The surface of mouse cystatin-13 covered by the starting nanobody consisted largely of loops, with a tryptophan projecting from one of them and a tyrosine from a nearby helix.

Target sequence: WGSPQIVRPFEDIPKSYVYVQHALWYAMKEYNKASNDLYNFRVVDILKSQEQITDSLEYYLEVNIARTMCKKIAGDNENCLFQQDPKMKKMVFCIFIVSSKPWKFELKMLKKQCKDI

Starting nanobody sequence: QVQLQESGGGLVQPGGSLRLSCAASGFTSSILFMYWVRQAPEKGLEWVSTIIPKTGATYYKDSVKGRFTVSRDNAKNTLYLQMNSLKPEDAAQYYCAADARRGNSAFDYRGQGTQVTVSS

Co-folded model of the target and the binder:
Amino acid sequence: WGSPQIVRPFEDIPKSYVYVQHALWYAMKEYNKASNDLYNFRVVDILKSQEQITDSLEYYLEVNIARTMCKKIAGDNENCLFQQDPKMKKMVFCIFIVSSKPWKFELKMLKKQCKDI
Amino acid sequence: QVQLQESGGGLVQPGGSLRLSCAASGFTSSILFMYWVRQAPEKGLEWVSTIIPKTGATYYKDSVKGRFTVSRDNAKNTLYLQMNSLKPEDAAQYYCAADARRGNSAFDYRGQGTQVTVSS
Repeated sequence: WGSPQIVRPFEDIPKSYVYVQHALWYAMKEYNKASNDLYNFRVVDILKSQEQITDSLEYYLEVNIARTMCKKIAGDNENCLFQQDPKMKKMVFCIFIVSSKPWKFELKMLKKQCKDI
Repeated sequence: QVQLQESGGGLVQPGGSLRLSCAASGFTSSILFMYWVRQAPEKGLEWVSTIIPKTGATYYKDSVKGRFTVSRDNAKNTLYLQMNSLKPEDAAQYYCAADARRGNSAFDYRGQGTQVTVSS
């Protein structure tokens, strides 16, 4: 099957697909773990979701994320409201590339590039 | 929807060989990975091998590397597991399984299994 040495380009895929959502969940977990911010961030918009299949599943994700009202020490909570006070609001654009081998329960961040917006 | 059906199990002596087949039907274009897993009596499911059909990439549990080979025939939508140098510890019910893009979890699709018995 397939040409084992041909690099296949990233192709658009629906953001609703389970492995896209898994990759994004992992990327946000890693973002929040590495962040020095007091609050957790959550995804506001998924601007682009693409897939490349090699020896693993690779997901290219462009997202807007925003600061929530939940402090990081309180743990993850997907129901956290976004910050409402203009002085506390913060939105960030991020590009993530995540590699997945689900049969090994393995996810890796290959790229994280974010900028304040 | 994907349907998987295993065949090719049987009784073999230690050191012998068997080839298992897994026929896939339905919306197989949605499949991302296919697996062979096995279950011995009173034990949990054990992962054996994985193939990525699109690229042909393969992975094996350490204890079967060099003895087992997974392959796929695209024209027949059939996954194979060639098992050589079989040992008593390889005896198990073998399952073919698959994950898809829109699936809920690992082993979204699984067949009924085929029994491999290794006896001296």

Residues are numbered sequentially along each chain, not by an antibody scheme. Binder residues Phe33, Trp47, Thr50, Ile52 and Tyr59 surrounded target Trp103. The binder's CDR2 loop lay along target Ile53 to Ser56, while CDR3 reached target Tyr17 and Tyr19. Every structure and binding outcome described here was predicted by computation, not measured. Each design was made from, and compared with, the best so far, called the incumbent.

## Design 1: positions 57, 102 and 106

The binder mutations p.Ala57Tyr, p.Arg102Val and p.Ala106Pro were together expected to enhance affinity. Ala57 had touched target Asp55, and the larger tyrosine also reached Thr54. Val102 gave up the arginine's contact with target Tyr17, but Pro106 settled against target Tyr17, Val18 and Tyr19, where alanine had made no lasting contact. Binder Asn104 also gained hydrogen bonds to target Ser16 and the Val18 backbone. No single mutation could be credited, and all three were carried forward.

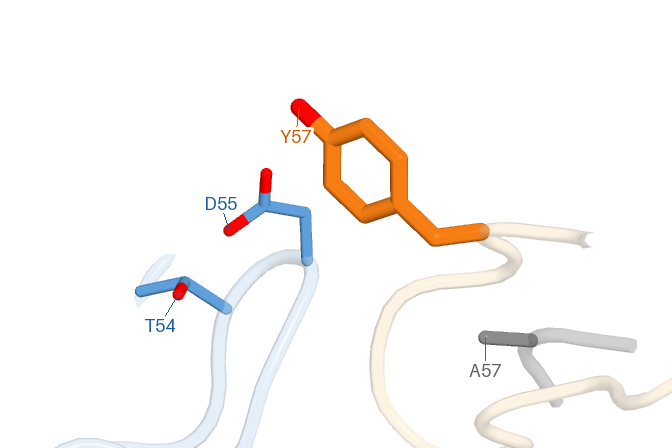
The p.Ala57Tyr site, with the old side chain in gray, the new one in orange, and target Thr54 and Asp55 in blue. These views use one predicted model apiece and draw its polar contacts as dashes; some don't hold up in repeat predictions, and the text doesn't count them.

## Design 2: positions 32 and 50

Combining p.Leu32Ala with p.Thr50Trp gave a design that ranked far worse. In the incumbent, Leu32 rested on target Tyr19 and Thr50 on target Trp103. The mutant could not be placed reliably on the target, so its contacts were unknown. Lost packing at position 32 or crowding at position 50 might have been responsible. Both mutations were discarded.

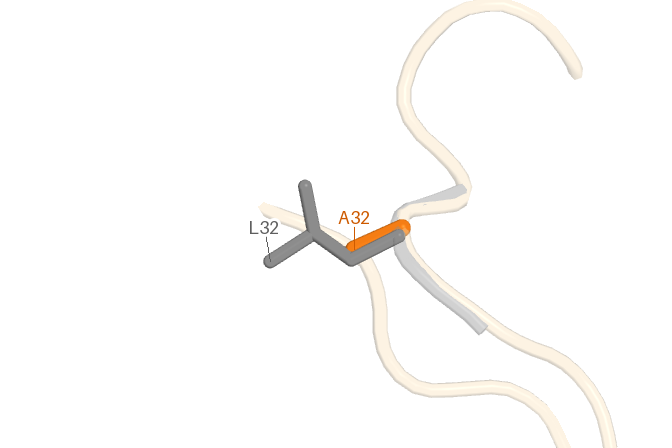
The p.Leu32Ala site, with the old binder laid onto the new pose and no target residue near enough to draw.

## Design 3: positions 59 and 99

With p.Tyr59Asp and p.Asp99Glu, the nanobody was predicted to bind more tightly. Tyr59 had lain against target Lys101 and Trp103 and hydrogen-bonded to the Asp55 backbone. Asp59 instead formed a hydrogen bond with target Trp103 and a salt bridge with Lys104, suggesting that a carboxylate suited this pairing of an indole donor and a positive charge. Glu99, one methylene longer than aspartate, kept the hydrogen bond to target Tyr19 and added packing against it. This design became the incumbent.

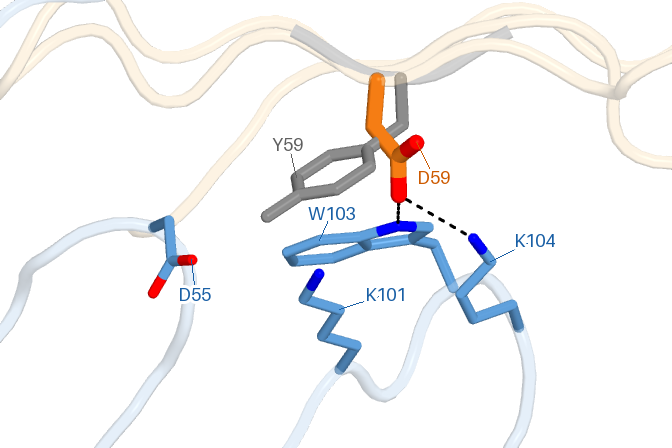
The p.Tyr59Asp site with target Asp55, Lys101, Trp103 and Lys104.

## Design 4: positions 50 and 99

The pair p.Thr50Asp and p.Glu99Val was predicted to be strongly deleterious. Valine could not reproduce the glutamate's hydrogen bond and only grazed target Tyr19. Asp50 stayed against target Trp103 and hydrogen-bonded to it, while binder Asp59 lost its own bond to that residue. The new carboxylate may have merely displaced an existing partner, at the cost of burying a charge. The incumbent was retained.

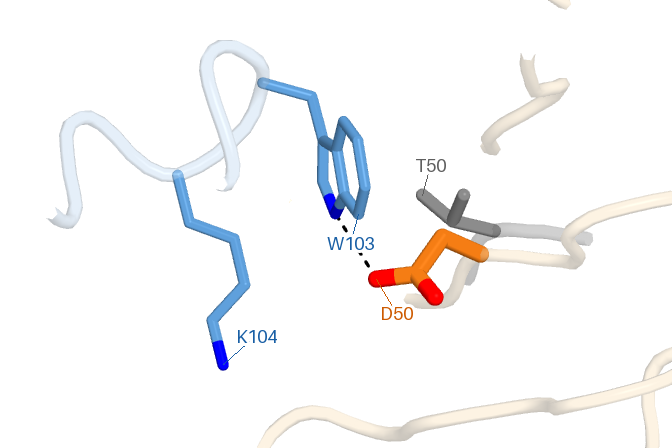
The p.Thr50Asp site with target Trp103 and Lys104.

## Design 5: position 106

On its own, p.Pro106Leu was predicted to be neutral. Leucine covered target Tyr17, Val18 and Tyr19 just as proline had, implying that the rigid ring was not essential. New backbone hydrogen bonds from binder Lys54 and Thr55 to target Gln5 brought no evident advantage, and the mutation was not kept.

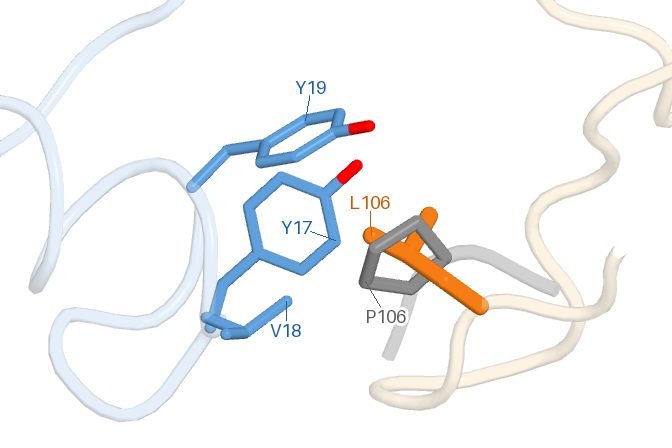
The p.Pro106Leu site with target Tyr17, Val18 and Tyr19.

## Design 6: positions 59 and 106

Introducing p.Asp59Tyr and p.Pro106Ala was expected to reduce affinity. The restored tyrosine packed against target Lys101 and Trp103 and hydrogen-bonded to Lys101 and the Asp55 backbone, but forfeited the aspartate's bonds to Trp103 and Lys104. Ala106 touched only target Tyr19, leaving Tyr17 and Val18. Binder Trp47 also lost its packing with target Lys104, as did Glu99 with target Tyr19. This comparison alone could not apportion the cost, and the incumbent stood.

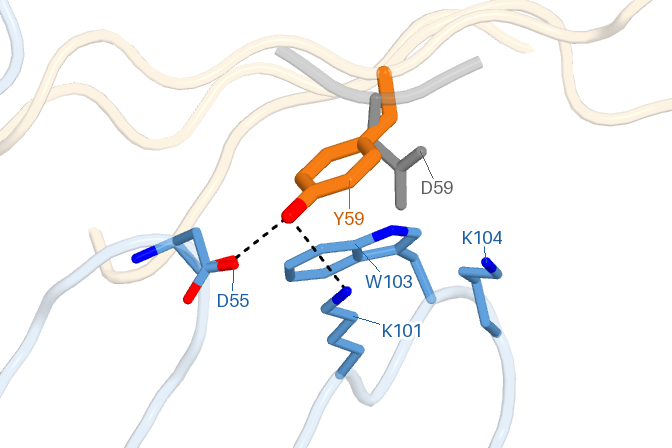
The p.Asp59Tyr site with target Asp55, Lys101, Trp103 and Lys104.

## Design 7: positions 56 and 101

A design carrying p.Gly56Trp and p.Arg101Val ranked worse. Trp56 reached target Pro4, whereas glycine had had no stable partner. Val101 remained against target Tyr17 but lost the arginine's salt bridge to target Glu51. Either that loss or the replacement of a flexible loop glycine could have outweighed the added packing. Neither mutation was adopted.

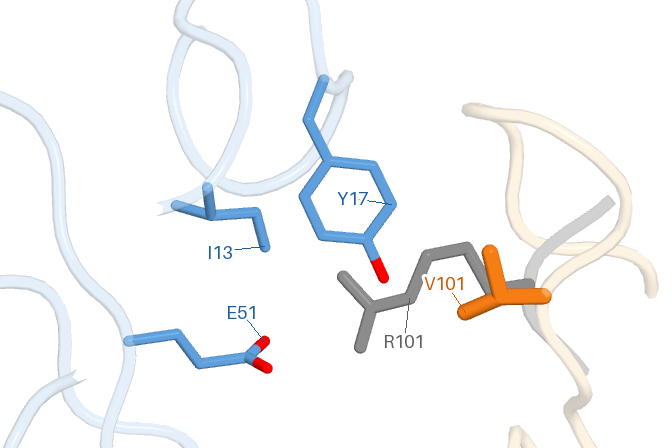
The p.Arg101Val site with target Ile13, Tyr17 and Glu51.

## Design 8: position 50

The single mutation p.Thr50Leu left predicted affinity about the same. Like threonine, leucine leaned on target Trp103, so this position apparently needed no hydroxyl and could hold a somewhat larger aliphatic group. Elsewhere, binder Phe33 gained contact with target Leu57, while Lys54 came near the like charge of target Arg8. Threonine was retained.

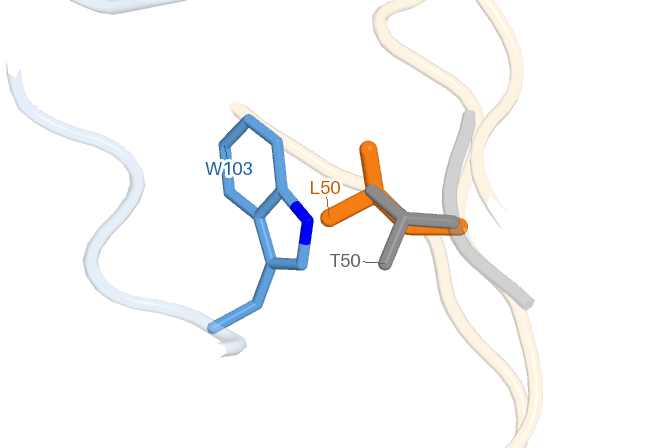
The p.Thr50Leu site with target Trp103.

## Design 9: positions 32, 99 and 101

After p.Leu32Trp, p.Glu99Tyr and p.Arg101Asn, the nanobody was predicted to bind far more weakly, and it adopted a different pose. Trp32 lay against target Val7, Arg8 and Ile53, whereas leucine had only brushed the surface. Tyr99 still touched target Tyr19 but hydrogen-bonded to Glu51 instead. Asn101 lost the arginine's contacts with target Tyr17 and Glu51. The bulky aromatic rings may have pushed the binder out of position, and the design was set aside.

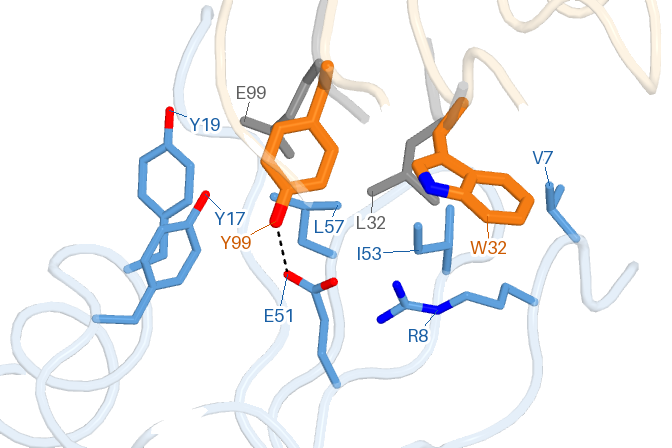
The p.Glu99Tyr and p.Leu32Trp sites, with the old binder laid onto the new pose, among target residues including Val7, Arg8, Tyr19, Glu51 and Ile53.

## Design 10: position 104

The p.Asn104Asp design ranked level with the incumbent. Binder Asn104 had hydrogen-bonded to target Ser16 and to the backbone of Ser16 and Tyr17. Aspartate, nearly identical in shape, kept a bond to Ser16 and paired its own backbone with that of target Val18. The charge seemed tolerated but unrewarded, so asparagine stayed.

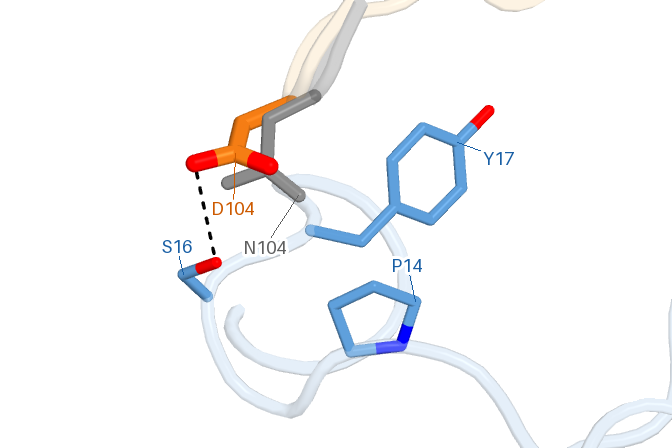
The p.Asn104Asp site with target Pro14, Ser16 and Tyr17.

## Design 11: position 106

Tested alone, p.Pro106Ala was predicted to be slightly beneficial. Alanine kept the contact with target Tyr19 and gave up those with Tyr17 and Val18, so the contacts did not explain the small gain. This design became the incumbent. Because it differed from design 6 only at position 59, it also pointed to p.Asp59Tyr as the source of that earlier setback.

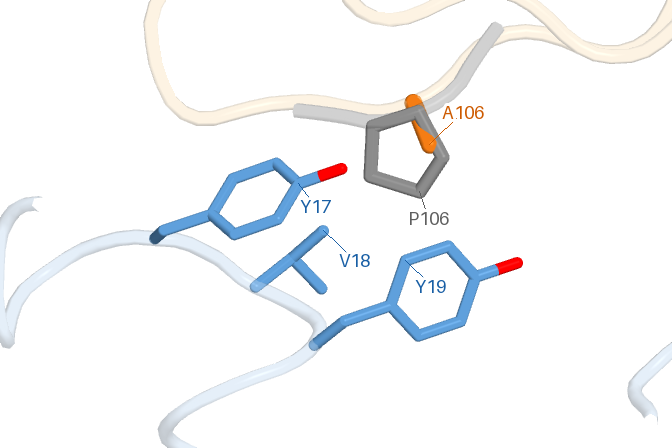
The p.Pro106Ala site with target Tyr17, Val18 and Tyr19.

## Design 12: positions 32, 59 and 105

Together, p.Leu32Lys, p.Asp59Tyr and p.Ser105Gln were expected to reduce affinity. Lys32 exchanged the leucine's contact with target Tyr19 for packing against Leu57 and a salt bridge with Glu51. Gln105, like serine, scarcely reached the target. Tyr59 again sacrificed the hydrogen bond to target Trp103 and the salt bridge to Lys104, a loss that the new ion pair apparently did not repay. The incumbent was unchanged.

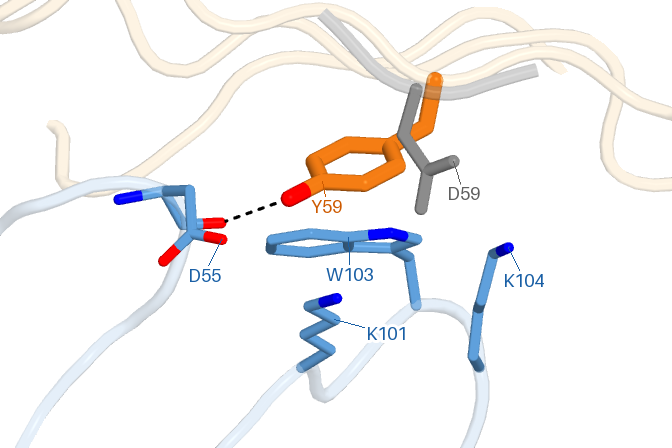
The p.Asp59Tyr site in this design, with target Asp55, Lys101, Trp103 and Lys104.

## Design 13: position 59

With p.Asp59Ile as its only mutation, the next design ranked far worse. Isoleucine touched target Asp55, but its hydrocarbon side chain could replace neither polar interaction with Trp103 and Lys104. Nearby, binder Lys54 and Thr55 lost packing with target Ile53 and Thr54, respectively, and Tyr57 lost its hydrogen bond to target Lys101. Asp59 therefore seemed to help seat much of CDR2, and it was kept.

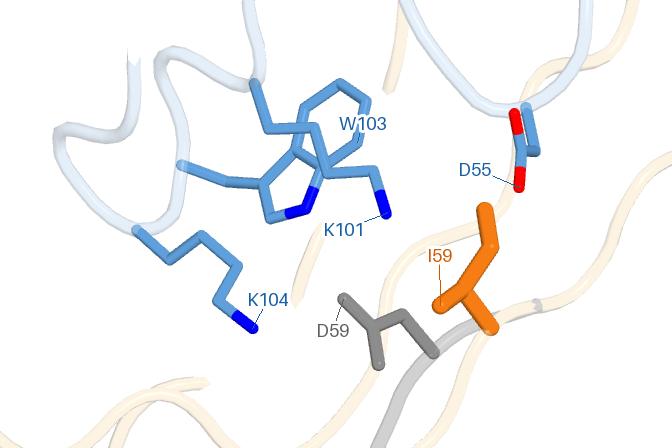
The p.Asp59Ile site with target Asp55, Lys101, Trp103 and Lys104.

## Design 14: positions 50, 57 and 104

The combination of p.Thr50Tyr, p.Tyr57Lys and p.Asn104Ile was predicted to be highly deleterious. Tyr50 stayed against target Trp103 and bonded to the Asp55 backbone, but binder Trp47 lost contact with Trp103 and Asp59 lost its polar interactions, perhaps through crowding. Lys57 lacked the tyrosine's hydrogen bond to target Lys101. Ile104 preserved the backbone pairing with target Val18 but lost the bond to Ser16. Any of these changes could have contributed, and none was carried forward.

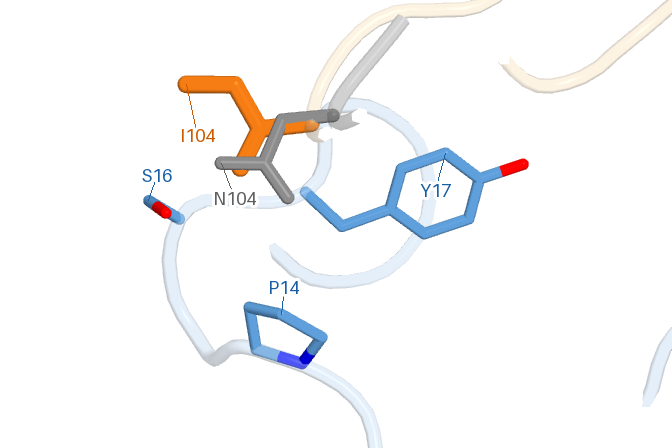
The p.Asn104Ile site with target Pro14, Ser16 and Tyr17.

## What the predictions favored

Design 11 was the best overall and ranked far better than the starting nanobody, with a confidently predicted interface. It carried p.Ala57Tyr, p.Tyr59Asp, p.Asp99Glu and p.Arg102Val, position 106 having returned to alanine.

Final sequence: QVQLQESGGGLVQPGGSLRLSCAASGFTSSILFMYWVRQAPEKGLEWVSTIIPKTGYTDYKDSVKGRFTVSRDNAKNTLYLQMNSLKPEDAAQYYCAAEARVGNSAFDYRGQGTQVTVSS

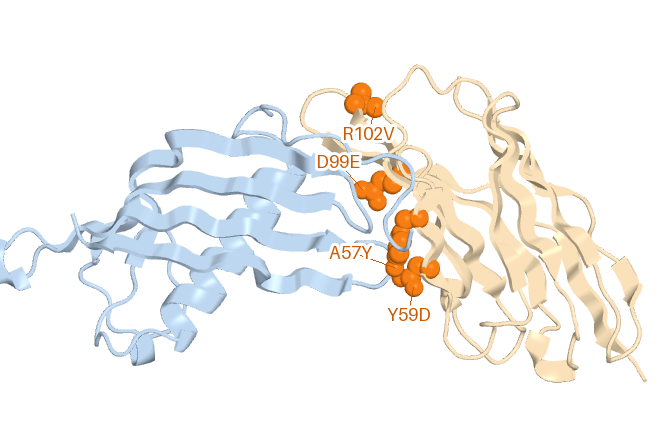
The final complex, with the target in pale blue, the binder in pale orange and side chains that differ from the start as orange spheres.

The predictions favored packing around target Trp103 and Tyr19, supported by well-placed polar groups. The clearest preference was for aspartate at binder position 59, facing target Trp103 and Lys104. Binder Phe33, Trp47 and Ile52, never varied, enclosed that tryptophan together with position 50, where threonine or leucine served. Binder position 104 accepted asparagine or aspartate as a partner for target Ser16, and alanine had a slight edge at position 106.

Less firmly, because they were tested only in combinations, the predictions favored binder Glu99 bonding to target Tyr19, Tyr57 beside target Asp55 and Lys101, and Arg101 against target Tyr17. Designs with an aromatic or acidic residue at position 50, or valine or tyrosine at position 99, ranked far worse, although each carried other mutations. The best-supported choices to avoid were tyrosine and especially isoleucine at position 59, where new packing did not make up for the loss of the carboxylate.